The chemical problem at this site was to cover exposed hydrocarbon while satisfying the polar groups scattered through it. On the target, a STAS/SEC14 domain-containing protein from Asticcacaulis, phenylalanines, leucines and prolines lay among charged side chains and accessible backbone, spread over helices and loops. Our binder was an antibody Fv.

Target sequence: MRSRLIFSIDEEQKRITVRYIGDISGNEIVTELTKHLESVGDVWLYDMTFDMRRFEGFVPFEELARLAKHWATIAQGRDVGRKVAIVSNDPLVLARANAYSIEFPTRSFRIFQDMADADLWLDGELTESAAKLVS

Starting design: VH: EVQLVESGGGLIQPGGSLRLSCAASGLDLSYYILHWVRQAPGKGLEWVSVLDILGPNKYADSVKGRFTISRNNSKNTLYLQMNSLRAEDTAIYYCARLNEDLYLSWGQGTLVTVSS VL: DIQMTQSPSSVSASVGDRVTITCRASQGKRSYVAWYQQKPGKAPQLLIYANDKLASGVPPRFSGSGSGTDFTLTITSLQPEDFASYYCQQAYHPIIQTFGGGTKVEIK

In silico complex, binder last:
């Protein structure tokens, strides 16, 4: 299966879903994600889901920090309280739990093991017991 | 720059107690998973304990009930309280931070010698 | 818990030799193995992380490989400064760190 980043946008709900497929490099991920985010008007108003369940690569944390710096340039703090769901069973994601909030201080992060729980949280329907809160 | 500096090691008799400290600079320890790892003279690395931000702290079986990991966030310092010390606890004790890429960043170590 | 079985426990080698050290994990899950070099009286120093990523400042004669249960550190042309002890490390769900038993690389 070809490695790729799949970017989906729901303009009505203001939601972006990014799916990671296969062994795509950290540099490619940051480059492609940056291009897509720059192409969306008012992108700071969007909630986001990062579906990493089929990801087989590795994104060094320094690449995530570069992305955070770029996001700050795009959003300019206008994204306060917007939700980011990360869907993964990878222990690397758990090790990074607090670091996401440090690198993206205006957004609210949670980690899920399936998309259904992420969607419930974005809808405002999920309780604390079903997800790990990162604040 | 990030530094971890251990202290509190020394010579102690069996049955005694010591408290090790690990002072951090360049990062806020309250956000990180922190470990103690020890190395007996001429031996390999042995995991001792974790201060877990996501659940209960954990200990190696060899130290359960005798050692307690803790921290003081206002002092940015990790501790290992070691009670009922035994000769086999003689080792260099390292504090270590689990990096966001799942490897350890180590302090320089502090020597604990448990001997009559 | 995941156990890491490291081999060999020691190797005698000459400058210029190729040295291969292996670690085997007791479970075949998605794994993130790090490799450390330790010289006498010093803290361990990172060589390889995430199975095959070279740490900053580490010479390219060091390489890591493997997935699942089997992981390898290779030194392709042993240098005098490479005589040291080497350890693998597995983080199973970031709570517990597991180390291989170590490999002492000695001059022949």
């Amino acid at each position: 299966m070809r490695s790729r980043l799949i970017f989906s946008i729901d303009e009505e709900q203001k939601r972006i879903t990014v799916r990671y497929i296969g062994d795509i490099s950290g540099n490619e991920i940051v480059t492609e994600l940056t291009k897509h985010l720059e192409s969306v008007g008012d992108v700071w108003l969007y909630d986001m889901t990062f579906d990493m369940r089929r990801f087989e690569g590795f994104v060094p944390f320094e690449e995530l920090a570069r992305l955070a710096k770029h996001w700050a340039t795009i959003a300019q703090g206008r994204d306060v309280g917007r939700k980011v769901a990360i869907v993964s069973n990878d222990p690397l994601v758990l090790a990074r739990a607090n670091a996401y909030s440090i690198e993206f201080p205006t957004r609210s992060f949670r980690i899920f093991q399936d998309m259904a729980d992420a969607d419930l949280w974005l809808d405002g329907e999920l309780t604390e017991s079903a997800a790990k809160l990162v604040s | 720059e990030v530094q971890l500096v251990e202290s509190g090691g020394g010579l102690i008799q069996p049955g005694g107690s010591l408290r090790l400290s690990c002072a951090a600079s360049g990062l806020d320890l309250s956000y990180y998973i922190l470990h103690w790892v020890r190395q007996a003279p001429g031996k390999g690395l042995e995991w001792v304990s974790v201060l877990d931000i996501l659940g209960p702290n954990k200990y190696a079986d060899s130290v359960k009930g005798r050692f307690t990991i803790s921290r003081n966030n206002s002092k940015n310092t990790l501790y290992l309280q070691m009670n009922s010390l035994r000769a086999e606890d003689t080792a260099i004790y390292y504090c270590a931070r689990l990096n966001e890429d799942l490897y350890l960043s180590w302090g320089q170590g502090t020597l604990v010698t448990v001997s009559s | 818990d995941i156990q890491m079985t490291q081999s060999p426990s020691s190797v005698s080698a000459s400058v210029g030799d190729r040295v291969t050290i292996t670690c085997r994990a007791s479970q075949g899950k998605r794994s993130y193995v790090a490799w450390y070099q330790q010289k006498p009286g010093k803290a361990p120093q990172l060589l390889i992380y995430a199975n095959d990523k070279l740490a900053s400042g580490v010479p390219p004669r060091f390489s890591g490989s493997g997935s699942g249960t089997d992981f390898t550190l290779t030194i392709t042309s042993l240098q005098p400064e490479d005589f040291a002890s080497y350890y693998c490390q597995q983080a199973y769900h970031p709570i517990i760190q597991t180390f291989g038993g170590g490999t002492k690389v000695e001059i022949k």

Every structure and binding effect here was computed, and none was measured. Numbering runs sequentially along each chain. Binder residues carry HC or LC for heavy or light chain, and unprefixed residues belong to the target.

At the start, CDR-H3 reached F58, F61 and the helical stretch around R96, while CDR-H1 touched N98. The light chain gathered around F58 and the segment from D90 to L92. Each new design was built on the running best and compared with it.

We begin with HC E100G + LC R30K, which was expected to decrease binding relative to the starting design. HC E100, in CDR-H3, had packed on F61, R96 and A99. LC R30, in CDR-L1, had formed a salt bridge with D90 and hydrogen bonds to the backbone of F55 and G57. The variant had no reliable pose. Glycine removes a packing surface and lysine offers fewer hydrogen-bonding options than arginine, so either could have contributed. We kept the starting design.

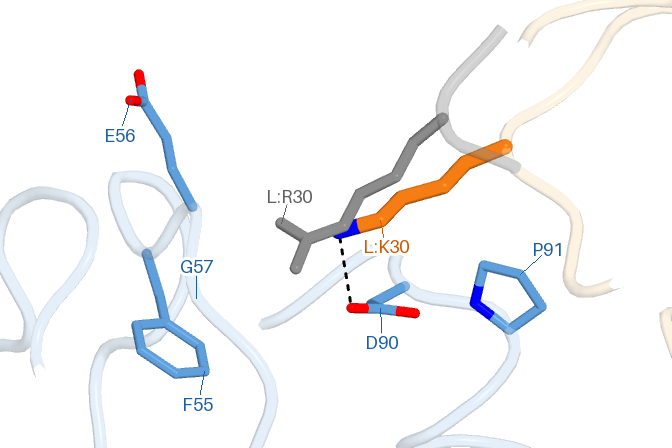
LC R30K is shown near F55, G57 and D90, with the old side chain gray, the new one orange and target residues blue. The close-ups each come from a single predicted structure, whose polar contacts are dashed; some don't hold up in repeat predictions, and the text doesn't count them.

The prediction for LC K53Y placed it above the running best. In CDR-L2, lysine had packed only on F58, whereas tyrosine reached both F58 and P60. A flat ring plausibly suited this phenylalanine and proline surface better than a flexible, charged chain. The mutation was carried forward.

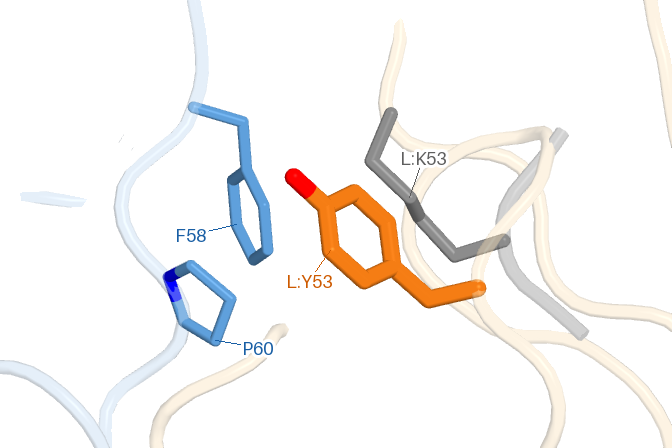
LC K53Y is shown with target F58 and P60.

Against the running best, HC L98Q + HC D101T was predicted to leave a far poorer binder. Both positions lay in CDR-H3. HC L98 had only grazed A95, but HC D101 had packed on F58 and F61, hydrogen-bonded to the F61 backbone and paired with R96. No dependable complex emerged. Threonine may have lacked the reach for that backbone bond, although the glutamine could also have disturbed the loop. The pair was dropped.

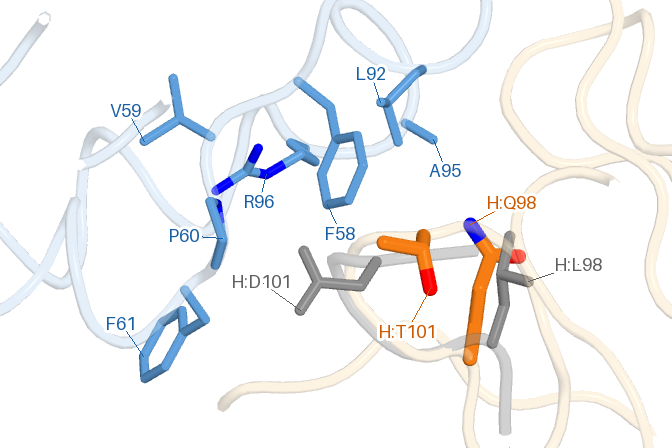
HC D101T + HC L98Q is shown with target F58, F61, A95 and R96.

LC R30Y likely left complex formation about unaffected. Arginine's D90 salt bridge and its hydrogen bonds to F55 and G57 disappeared, and tyrosine packed on N89, D90 and P91 instead. New packing apparently compensated for the polar contacts, suggesting that this salt bridge was replaceable. The running best retained arginine.

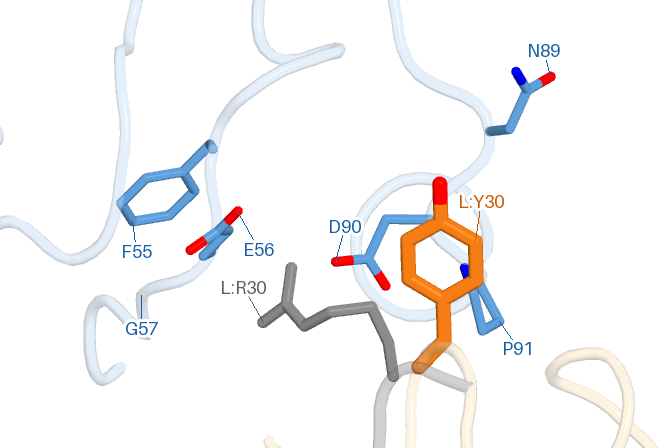
LC R30Y is shown among target F55, G57, N89, D90 and P91.

With HC I33V + HC L102V, binding was expected to fall sharply. HC I33, in CDR-H1, had brushed A95, and HC L102, in CDR-H3, had rested on L92 and A95. The shortened variant could not be placed with confidence. Each mutation removed a carbon beside a nonpolar helical surface, perhaps loosening the fit, but their effects could not be separated. Neither was kept.

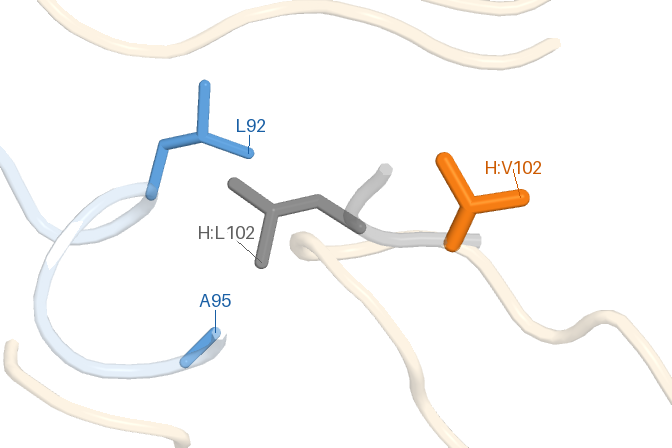
HC L102V is laid onto the earlier design's pose beside target L92 and A95.

Modelling ranked LC Y32W below the running best. This CDR-L1 tyrosine had packed on F58, D90 and L92 and hydrogen-bonded to D90. Tryptophan kept only F58. Nearby, LC Y92 gained contact with P91, while LC P94 lost L94. The larger ring, lacking a hydroxyl, seemed unable to serve the aspartate and its hydrophobic neighbours together, and tyrosine stayed.

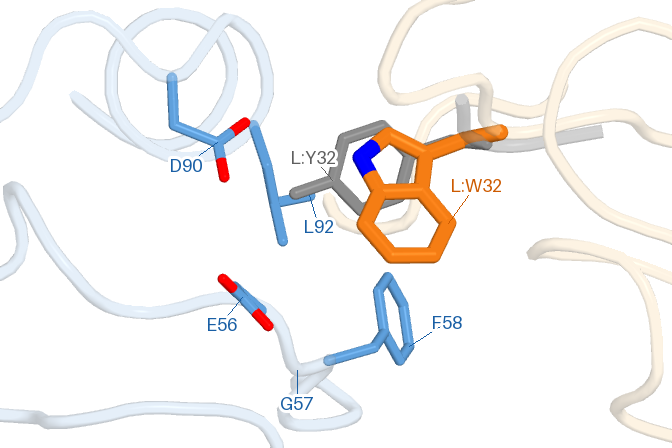
LC Y32W is shown with target F58, D90 and L92.

LC P94N was predicted to make a much poorer binder than the running best. The proline, in CDR-L3, had lain against P91 and L94, and the asparagine variant had no trustworthy pose. Proline supplies both a nonpolar ring and a constrained backbone, so a flexible, polar replacement may have cost packing and loop shape at once. We kept proline.

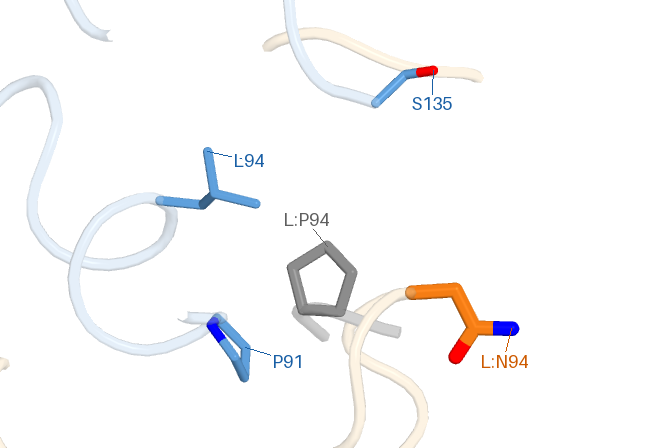
LC P94N is superimposed on the earlier design's pose near target P91 and L94.

HC Y31F + HC L98I likely disfavored complex formation. In CDR-H1, phenylalanine preserved tyrosine's packing on N98 and the bond from its own backbone to that residue. HC I98 made no steady contact where leucine had grazed A95, and LC P94 lost its contact with L94. These modest changes did not clearly explain the result or identify the responsible mutation. Both were set aside.

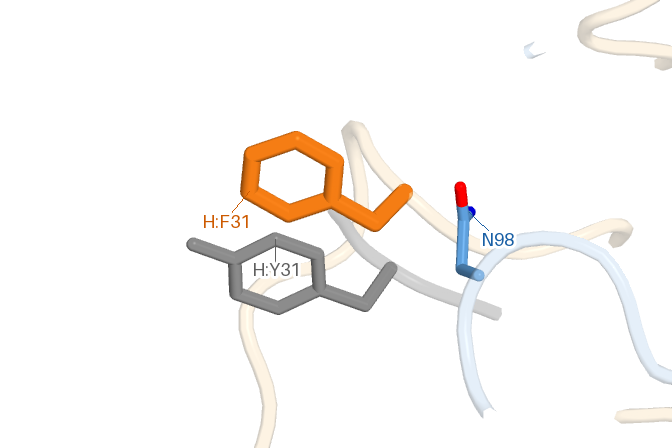
HC Y31F is shown beside target N98.

For HC D101L + LC P94E, the expectation was a large decrease in binding, and the model settled on no convincing arrangement. Leucine could replace neither the aspartate's hydrogen bond to the F61 backbone nor its salt bridge with R96. Glutamate introduced charge where proline had met P91 and L94. Since replacing that proline alone had already fared badly, we could not assign the loss to leucine. The running best stood.

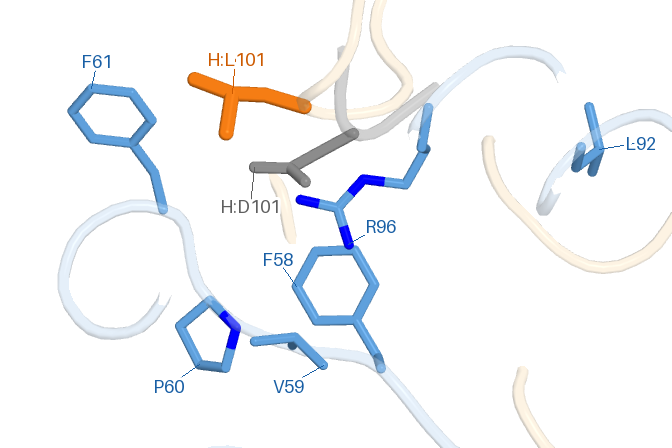
HC D101L is shown among target F58, P60, F61 and R96.

The calculation put LC A50P far below the running best. This small CDR-L2 residue had sat against F58, and with proline the binding geometry became uncertain. Proline is also nonpolar, but it restricts the backbone and removes an amide hydrogen, which may have distorted the loop beside F58. Alanine remained.

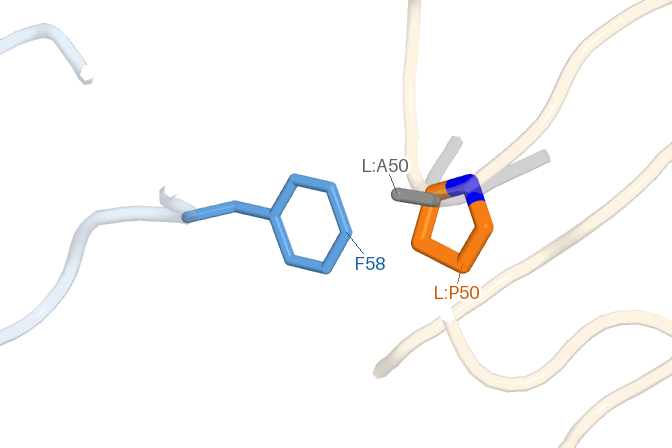
LC A50P is shown next to target F58.

Compared with the running best, LC Y32N was predicted to bind far more weakly. No credible pose remained to replace tyrosine's contacts with F58, D90 and L92. Asparagine can donate a hydrogen bond, but it is short and has no aromatic face. Together with the tryptophan result, this suggested a need for both tyrosine's ring and its well-placed hydroxyl. The mutation was discarded.

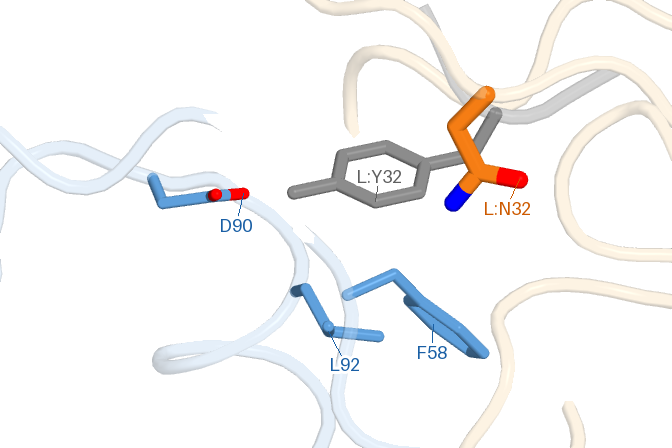
LC Y32N is overlaid on the earlier design's pose with target F58, D90 and L92.

HC E100F likely favored complex formation. Like glutamate, phenylalanine packed on F61, R96 and A99 and hydrogen-bonded through its backbone to R96. The partners were unchanged, so the gain probably came from the character of the contact. Glutamate had made no salt bridge, and a ring could cover this largely nonpolar patch without the cost of stripping water from a charge. This design became the running best.

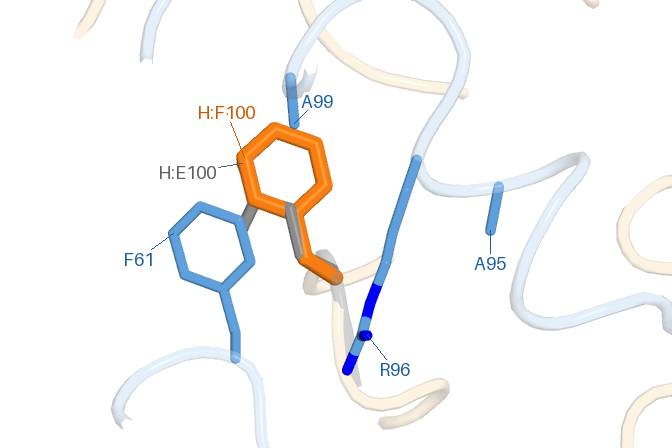
HC E100F is shown against target F61, R96 and A99.

Once HC L54Y + HC F100R was introduced, binding was expected to drop steeply. HC L54, in CDR-H2, had touched A97, and HC F100 had occupied the patch we just saw. The pair yielded no well-defined complex. Arginine plausibly mismatched that patch by bringing positive charge close to R96, though the tyrosine's share was unknown. Neither mutation went forward.

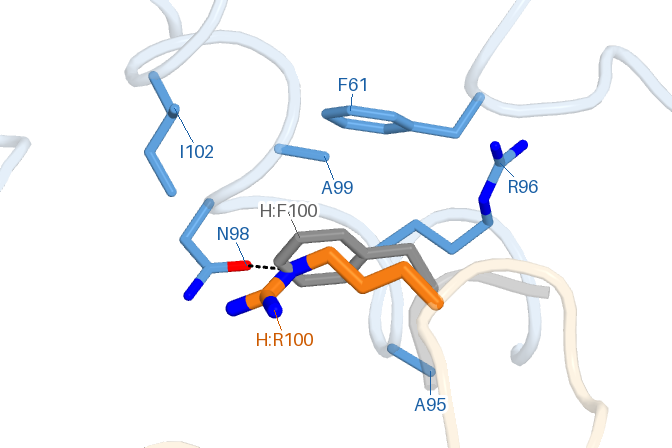
HC F100R is shown among target F61, R96, A99 and I102.

HC S30T came out about level with the running best in predicted binding. This CDR-H1 position hydrogen-bonded to N98 through its backbone both before and after. The added methyl group found no target partner, which probably explained the indifference. Serine was retained.

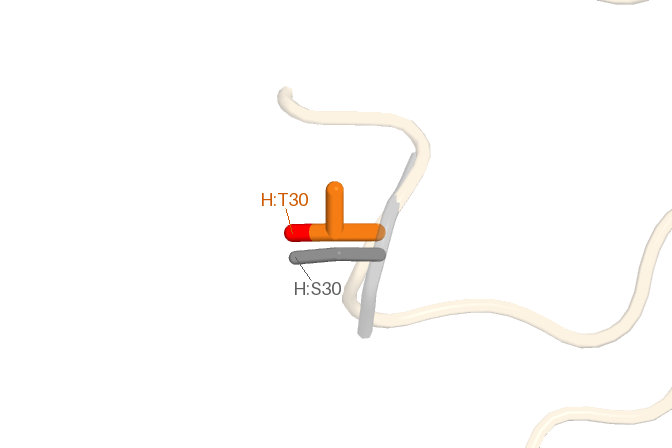
HC S30T is shown with no target residue close enough to be drawn.

HC S30N was predicted to leave the binder essentially unchanged in strength. The same backbone bond to N98 persisted, and the amide side chain added no contact. Three small polar residues thus appeared interchangeable here, and we stayed with serine.

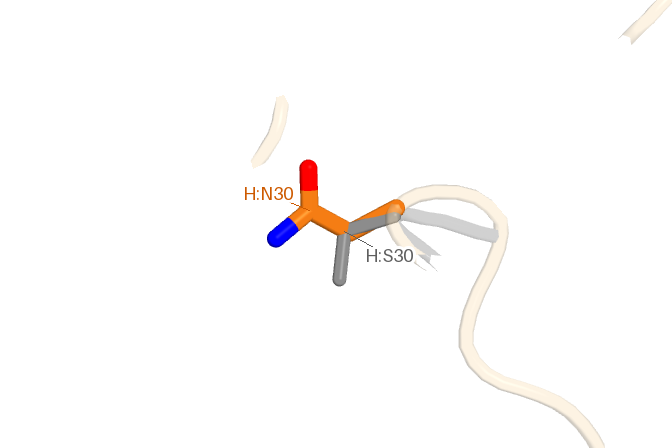
HC S30N is shown without target residues, none being near enough to draw.

HC L54W + HC D101N likely promoted complex formation. Where leucine had touched only A97, tryptophan packed on L94, A97, N98 and V134, hydrogen-bonded to the L94 backbone and used its own backbone to bond with K132. HC N101 gave up the R96 salt bridge and P60 contact, but kept the F58 and F61 packing and the F61 backbone bond, and added a hydrogen bond to E62. Elsewhere, HC Y31 regained its backbone bond to N98, HC I33 packed on A95 and HC F100 reached N98, while HC I53 lost N98 and LC Y49 lost F58. Both the broad indole and the neutral amide offered plausible benefits, but neither was tested alone. Both were carried forward.

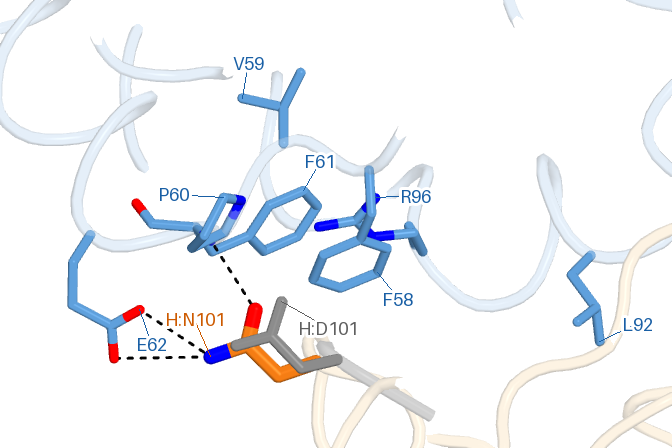
HC D101N is shown with target F58, F61, E62 and R96.

That design was the overall best. It combined LC K53Y + HC E100F + HC L54W + HC D101N, had a confidently modelled interface and was predicted to bind far better than the start.

Final design: VH: EVQLVESGGGLIQPGGSLRLSCAASGLDLSYYILHWVRQAPGKGLEWVSVLDIWGPNKYADSVKGRFTISRNNSKNTLYLQMNSLRAEDTAIYYCARLNFNLYLSWGQGTLVTVSS VL: DIQMTQSPSSVSASVGDRVTITCRASQGKRSYVAWYQQKPGKAPQLLIYANDYLASGVPPRFSGSGSGTDFTLTITSLQPEDFASYYCQQAYHPIIQTFGGGTKVEIK

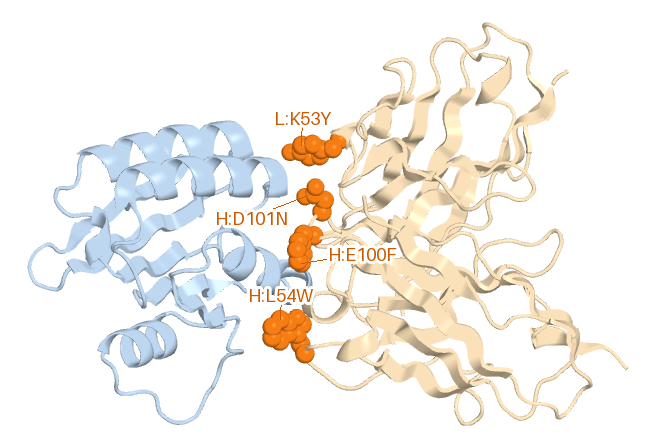
The whole final complex is shown with the target pale blue, the binder pale orange and side chains that differ from the start as orange spheres.

So what did this target want? The predictions favored aromatic coverage of its nonpolar patches: tyrosine at LC 53 over F58 and P60, and phenylalanine at HC 100 against F61, R96 and A99. They also favored, as a pair, tryptophan at HC 54 reaching L94 and V134 and asparagine at HC 101 bonding to E62 and the F61 backbone. At LC 32, they preferred tyrosine, whose ring met F58 and L92 while its hydroxyl could serve D90.

They supported keeping alanine at LC 50 and proline at LC 94, although the proline's direct contacts did not persist in the final model. Leucine at HC 102 also carried part of the interface, against F58, L92 and R96. There was more freedom at HC 30, which used its backbone, and at LC 30, where arginine and tyrosine fared alike.

The predictions argued against tryptophan or asparagine at LC 32, proline at LC 50 and asparagine at LC 94. With less certainty, because these came in pairs, they also discouraged glycine or arginine at HC 100, threonine or leucine at HC 101, and trimming the aliphatic residues facing A95. Overall, they favored fitted rings and well-placed hydrogen bonds, while neither original salt bridge appeared indispensable.